The target was a GNAT family N-acetyltransferase from Flavobacteriaceae.

Target sequence: MQEFYSIDNYPIDIAVSKTLFLEFLENPHLGRAWLIYSDEEIVGYIIMTFIFSFEYKGIIAFLDELYISDKARGKGIGKKALDFIHQEALSLSLKVVYLEIENHNKIAQNLYLSKDFVVHNRSLMKLTLK

Starting minibinder sequence: MEIIEYSKLDDVKKFKGLYFILLNFIDADEEEEEIREKLADKLILLAMEDYIEKNPNYSEEFLKAYEEYKKEVE

Modelled complex:
């Protein structure tokens, strides 16, 4: 049983993945990525994307992915990563950090609630563009 | 435990990190780990080659890592 893993589990086209990661990592205005190390070994990563918001009068972020490998599970890394994200968001002067979570994922939901995330009192509406 | 911003990594660590991300991001509908690894290897080689072309001041350590990696993948 995994305590915490990727927020975004959708399939990825290889060609799209190449373009996405190269463009994202070379353009810091789009967001930030971090690597998580345990015992000098990479065990996870964090991806945040940025949006400018007139409503919040600054930059807000979407926590697009917080990934922790199975071999690092059970060491409290997810909780420590969320603490890091909180401090990093303050350092970057971000106004809000959003994330999406599937309704059935109570373990992840409880983790985020324990780190002061709250259920946002607004709905997201999606228009899929071809 | 240490959390390090990707952009602050040296070139070799950047591409090791990119490999880790790609390998773990690519796995959604693939059941064969060997196929996923080959796809990630291909993407990393292309990214390293693009980096070399666009960054003429690449490090000697990076070039050595690229050449060794290319031999292992090919």
């Amino acid at each position: 049983m995994q305590e915490f893993y990727s927020i975004d589990n959708y399939p990825i086209d290889i060609a799209v993945s190449k373009t996405l990661f190269l463009e994202f990592l070379e353009n810091p205005h789009l967001g930030r990525a971090w690597l998580i190390y345990s015992d000098e070994e990479i065990v996870g990563y964090i991806i945040m994307t940025f949006i400018f918001s007139f409503e919040y009068k600054g930059i807000i972020a979407f926590l697009d992915e917080l990934y922790i490998s199975d071999k690092a599970r059970g060491k409290g890394i997810g909780k420590k990563a969320l603490d890091f994200i909180h401090q990093e968001a303050l350092s970057l002067s971000l106004k809000v950090v959003y994330l999406e979570i599937e309704n059935h994922n109570k373990i992840a939901q409880n983790l985020y609630l324990s780190k002061d995330f709250v259920v946002h009192n607004r709905s997201l509406m999606k228009l899929t563009l071809k | 435990m240490e959390i390090i911003e990707y952009s602050k990594l040296d070139d070799v660590k950047k591409f090791k990190g990119l490999y880790f991300i790609l390998l773990n991001f690519i796995d959604a509908d693939e059941e064969e780990e060997e196929i996923r690894e080959k796809l990630a290897d291909k993407l990393i080689l292309l990214a390293m080659e693009d980096y070399i072309e666009k960054n003429p001041n690449y490090s000697e350590e990076f070039l050595k890592a690229y050449e060794e990696y290319k031999k292992e993948v090919e």

The structures and binding effects described here, however plausible, were computed and never measured.

## Variant 1: L22V

With L22V, the binder was predicted to outperform the starting design. Valine, in the binder's first helix, kept leucine's contact with target F21, while binder L39 gained one with target Y10. The shorter side chain may have let the helices settle more snugly. This variant became the incumbent.

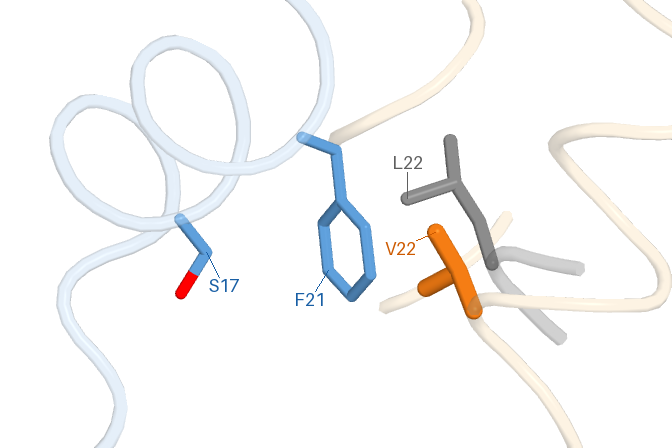
L22V beside target S17 and F21, with the old side chain gray, the new one orange and target residues blue. Only one of the repeated predictions is pictured each time, with dashes for its possible hydrogen bonds; the discussion ignores those that don't recur across predictions.

## Variant 2: L9N+L18W+N24K

L9N+L18W+N24K made predicted binding far worse. In the incumbent, binder L9 lay against target L35, L18 against target F21, and N24 hydrogen-bonded to target Y67. The variant could not be placed reliably, so lost hydrophobic contact, excess bulk and a misplaced charge all remained possible causes.

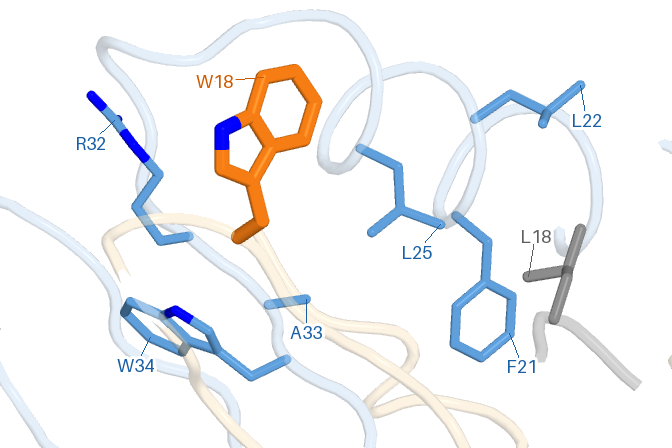
L18W overlaid on the earlier pose, near target F21, L22 and L25.

## Variant 3: E30V

For this binder, E30V was about neutral in the model. The loop glutamate had no consistent partner, and valine only grazed target I12, probably burying too little surface to matter. E30 stayed.

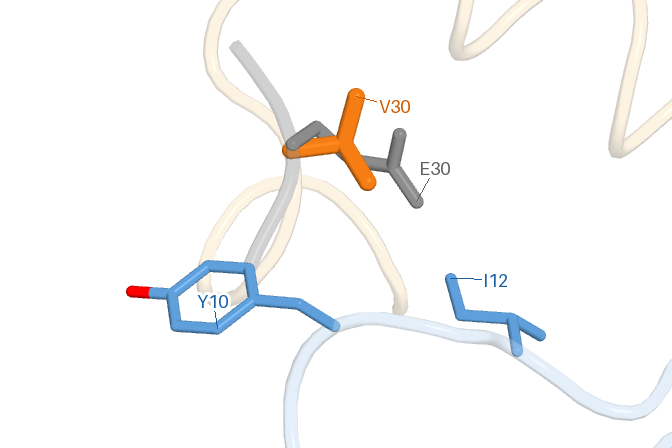
E30V near target Y10 and I12.

## Variant 4: G17K+V22I+I26H

Against G17K+V22I+I26H, the incumbent was predicted to be much the better binder. Along its first helix, G17 skimmed target L35 and I42, V22 met target F21, and I26 met target I12. No dependable complex emerged for the variant. Crowding or added polarity on this hydrophobic face may have been responsible.

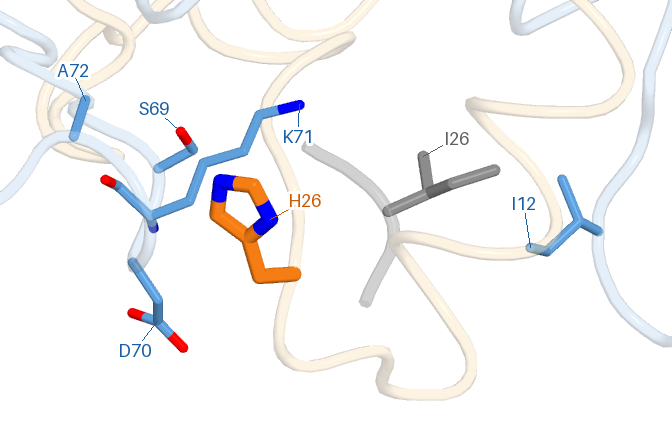
I26H overlaid on the earlier pose, with target I12 and S69 to A72.

## Variant 5: E2K+I26F+D29F

E2K+I26F+D29F made the design bind better in the prediction. On the binder's strand, K2 kept the backbone hydrogen bond to target Y37 and added a salt bridge to target E40. In the first helix, F26 reached target I14 as well as I12, and F29 covered target I12 where aspartate had made no lasting contact.

The rings plausibly buried more of this hydrophobic patch, though their effect was not isolated. All three mutations were carried forward.

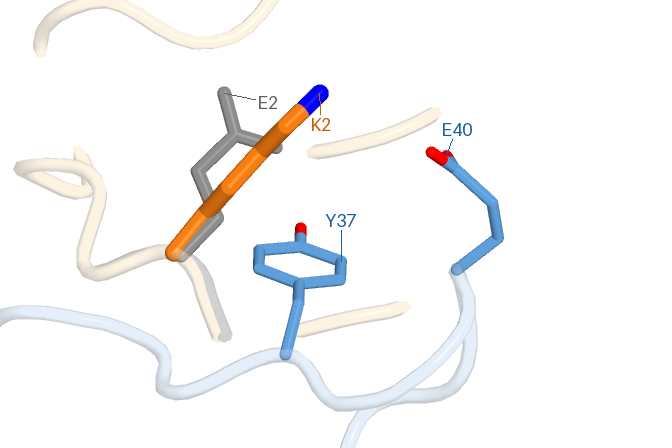
E2K with target Y37 and E40.

## Variant 6: M1P+N24H+D27R

M1P+N24H+D27R helped predicted binding. At the binder's tip, proline retained methionine's contacts with target I77 and K80 but not I36. Binder H24 still lay against target Y45 and Y67, with its hydrogen bond going to target E65 instead of Y67. Binder position 27, previously unengaged, now brushed target Y67.

Binder F29 and E30 also gained hydrogen bonds to target Y10. No single mutation could be credited, and the set became the new incumbent.

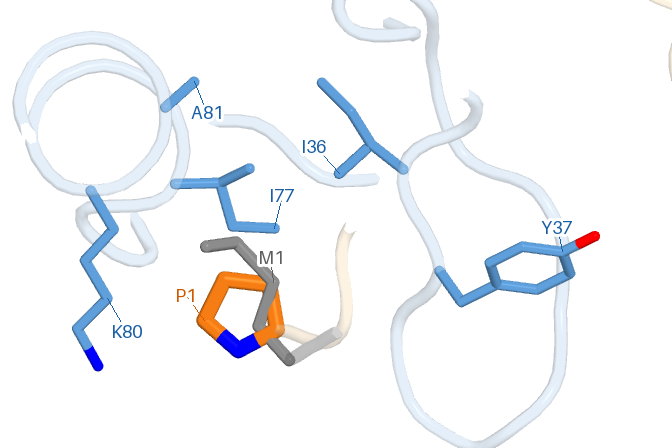
M1P near target I36, I77 and K80.

## Variant 7: D11E+K42Q+L43I

With D11E+K42Q+L43I, the binder was expected roughly to match the incumbent, which was retained. Neither acid at binder position 11 engaged the target. In the second helix, Q42 lost the salt bridge to target D8 but still touched I14, and I43 kept leucine's contacts with target I14, S17 and K18. Gains and losses elsewhere may have balanced out.

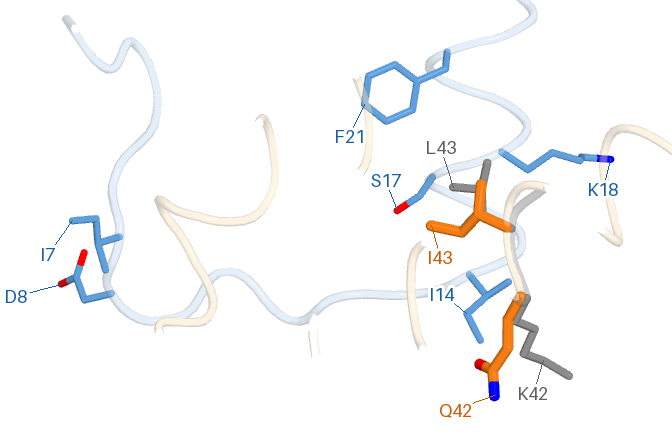
L43I and K42Q with target D8, I14, S17 and K18.

## Variant 8: K2E+D10N+L43I

K2E+D10N+L43I left computed binding about the same and was not adopted. Binder position 10 stayed off the interface, and I43 again took over leucine's contacts. Binder E2 preserved the bond to target Y37, as expected of a backbone interaction. The incumbent's K2 no longer showed a salt bridge to target E40, suggesting its charge mattered little.

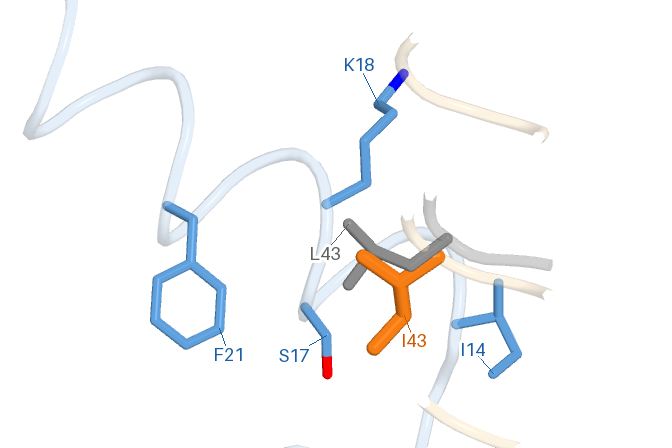
L43I among target I14, S17, K18 and F21.

## Variant 9: K42Q

On its own, K42Q was predicted to be essentially neutral. Glutamine exchanged lysine's salt bridge to target D8 and contact with I14 for a contact with target I7. The salt bridge therefore seemed dispensable, although K42 was kept.

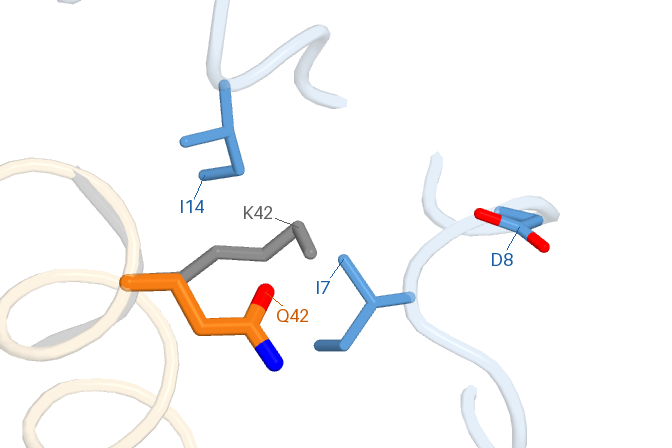
K42Q with target I7, D8 and I14.

## Variant 10: K16N+H24N+F26L

A binder carrying K16N+H24N+F26L was modelled as about level with the incumbent and did not replace it. Binder position 16 still only grazed target I42. Like histidine, binder N24 hydrogen-bonded to target E65, and it added a bond to target Y45. L26 lost most of phenylalanine's contact with target I12 and I14, but binder F25 picked up I12, perhaps compensating.

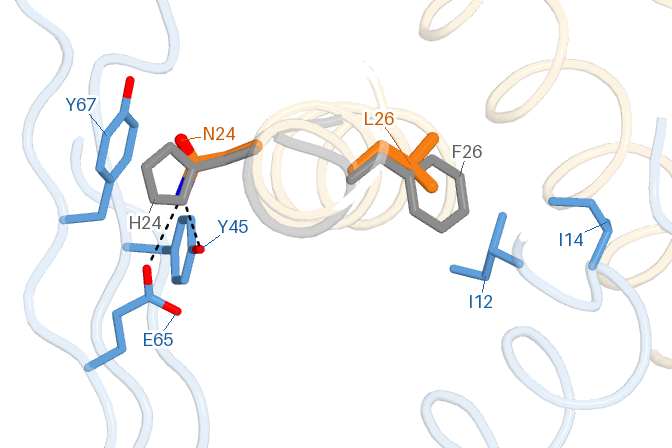
H24N and F26L with target I12, I14, Y45, E65 and Y67.

## Variant 11: H24N

H24N alone made no appreciable difference to predicted binding. Asparagine kept the packing against target Y45 and Y67 and the hydrogen bond to target E65, while its extra bond to Y45 brought no evident benefit. Either polar residue apparently suited this site, and histidine stayed.

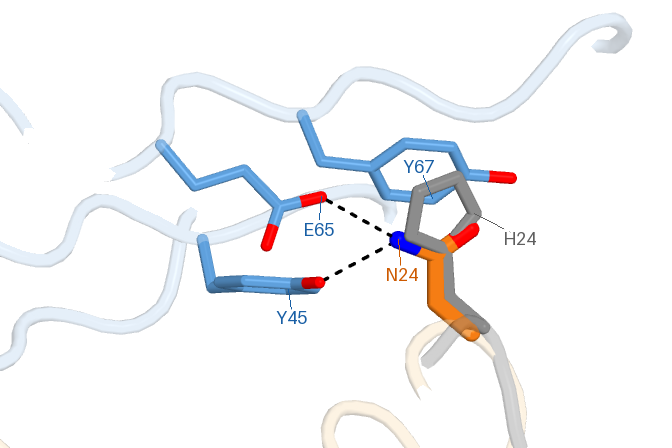
H24N with target Y45, E65 and Y67.

## Variant 12: Y6F+H24N+F26L

Y6F+H24N+F26L hindered binding in the model and was dropped. Binder N24 bonded as in variant 11, and L26 merely brushed target I14. In the loop after the binder's strand, F6 kept tyrosine's contacts with target L25 and A33 and added target F21, W34 and L35. Meanwhile, binder I21 lost target L35, and binder V22 and F25 lost target F21.

Since H24N and F26L had been tolerated together in variant 10, Y6F was the likeliest cause. Without its hydroxyl, the ring may have settled deeper at the first helix's expense.

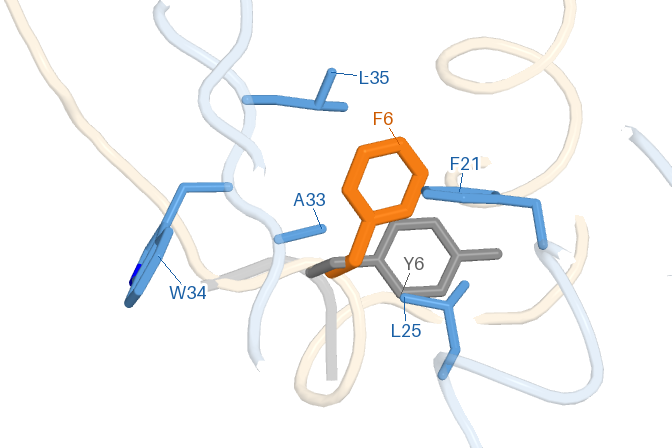
Y6F with target F21, L25, A33, W34 and L35.

## Variant 13: Y6K+L9Y+F29N

Set against Y6K+L9Y+F29N, the incumbent remained by far the better predicted binder. Its Y6 had rested on target L25 and A33, L9 on target L35, and F29 on target I12. The variant gave no trustworthy pose to inspect. Replacing two rings with polar side chains while enlarging position 9 plausibly disturbed both hydrophobic regions.

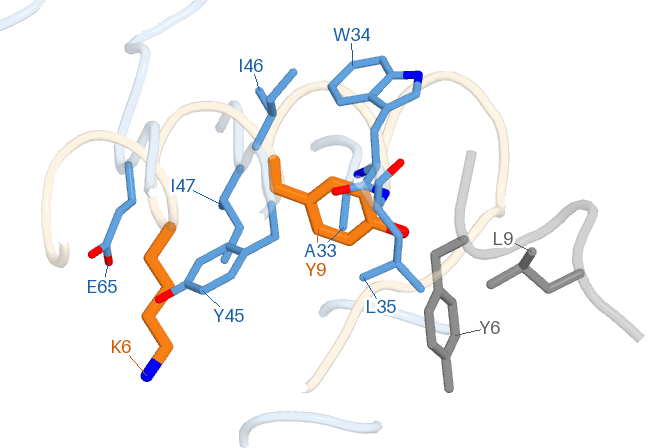
Y6K and L9Y overlaid on the earlier pose, near target A33, W34, L35 and Y45.

## Variant 14: L18Y+F26L+K42L

L18Y+F26L+K42L made modelled binding much worse and was discarded. Binder Y18 still touched target F21 but also reached target S17 and K18, hydrogen-bonding to the backbone of I14 and K18. Binder L26 left target I12 and I14 for D13, and L42 lost lysine's contacts altogether.

The pose shifted, separating binder V22 from target F21 and breaking the bond from binder H24 to target E65. The larger tyrosine may have forced this move, but it was not tested alone.

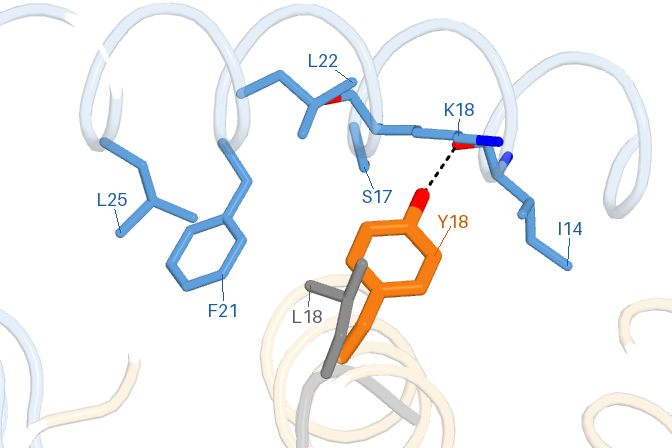
L18Y with target I14, S17, K18 and F21.

## Variant 15: G17Y+F25V+F29L

G17Y+F25V+F29L severely hindered predicted binding, and the incumbent stood. Binder G17 had sat close to target L35 and I42, F25 had spanned target F21, Y45 and I47, and F29 had covered target I12. No reliable arrangement was found for the variant. Tyrosine may have crowded the glycine site while the smaller residues left gaps.

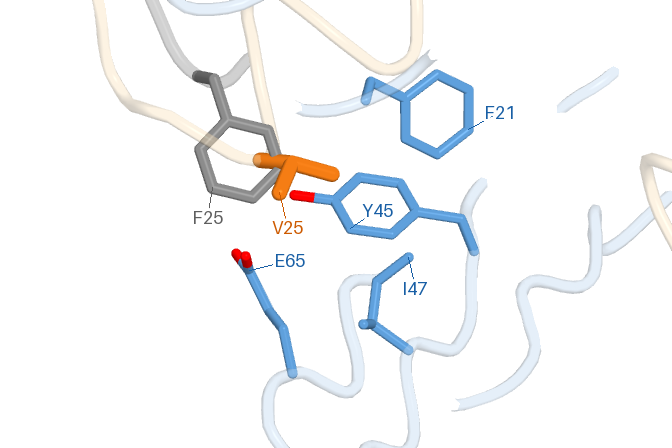
F25V overlaid on the earlier pose, with target F21, Y45, I47 and E65.

## Variant 16: K2E+K16Q+K42Q

With K2E+K16Q+K42Q, the binder was predicted to roughly equal the incumbent, so nothing was carried forward. Binder E2 kept the backbone bond to target Y37, and Q16, like lysine, skimmed target I42. Q42 gave up the salt bridge to target D8 and most contact with I14. None of these lysines appeared essential.

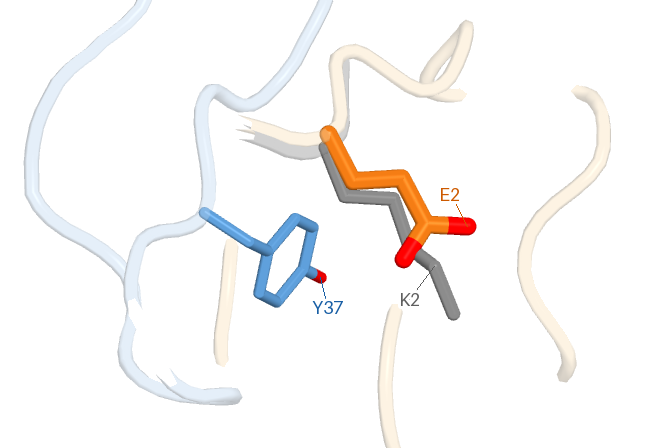
K2E beside target Y37.

## Variant 17: L9V+L39V+L43Y

L9V+L39V+L43Y made computed binding far worse. Both valines reached less far than leucine: binder V9 only grazed target L35 and Y37, and V39 lost target I7. Binder Y43 traded target I14 for F21 and hydrogen-bonded to the backbone of target S17 and K18. Binder H24 lost target Y45 and E65, and F26 lost target I14. The new bonds seemingly could not offset the disturbed packing, and the variant was set aside.

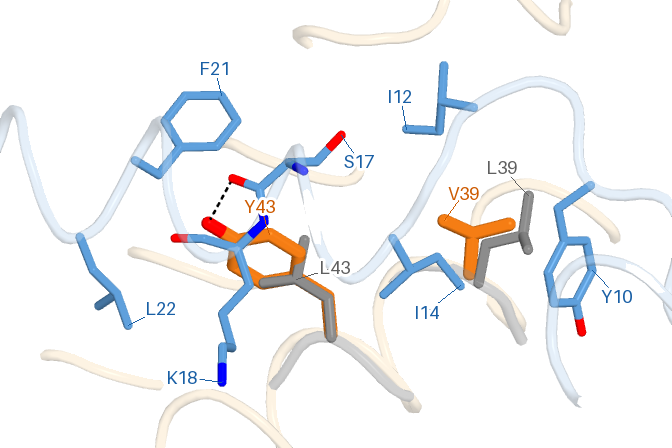
L43Y and L39V with target Y10, I14, S17, K18 and F21.

## The final design

Variant 6 was the best overall, carrying M1P+E2K+L22V+N24H+I26F+D27R+D29F. It was predicted to bind far better than the starting design, with a confidently modelled interface.

Final sequence: PKIIEYSKLDDVKKFKGLYFIVLHFFRAFEEEEEIREKLADKLILLAMEDYIEKNPNYSEEFLKAYEEYKKEVE

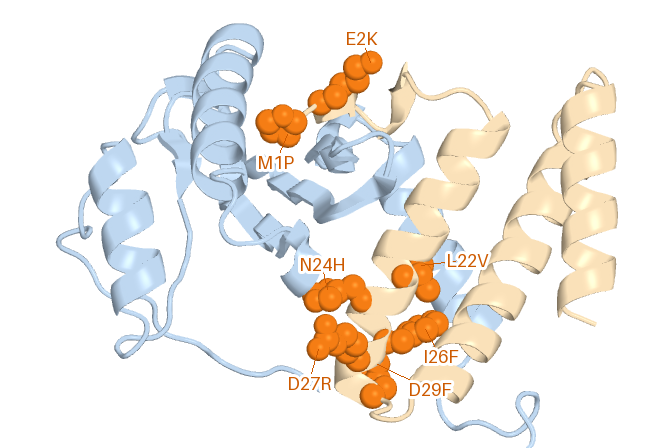
The final complex, with the target pale blue, the binder pale orange and side chains that differ from the start as orange spheres.

## What the predictions favored

The predictions favored a binder strand paired through its backbone with target A33, L35 and Y37, with binder I3 against target W34, I36, A81 and F84. Just beyond it, they favored keeping Y6 and L9.

In the binder's first helix, the favored arrangement placed aliphatic L18, I21 and V22 and aromatic F25 around target F21, with F20 on target I42 to Y45. Binder I3, F20 and I21 were never mutated, so their importance rested on contacts alone. Position 24 accepted histidine or asparagine near target E65 and Y67. Target I12 and I14 were best served by hydrophobic cover from binder positions 26, 29, 39 and 43, with leucine tolerated at 26 in one combination and isoleucine at 43. Charges at binder positions 2, 16, 30 and 42 seemed to matter little.

The changes to avoid, all inferred from combined mutations, were bulk at G17, large rings at L18 or L43, replacement of Y6 or L9, and loss of the rings at F25 or F29. Extra hydrogen bonds did not rescue predicted binding in variants that disturbed the main hydrophobic packing.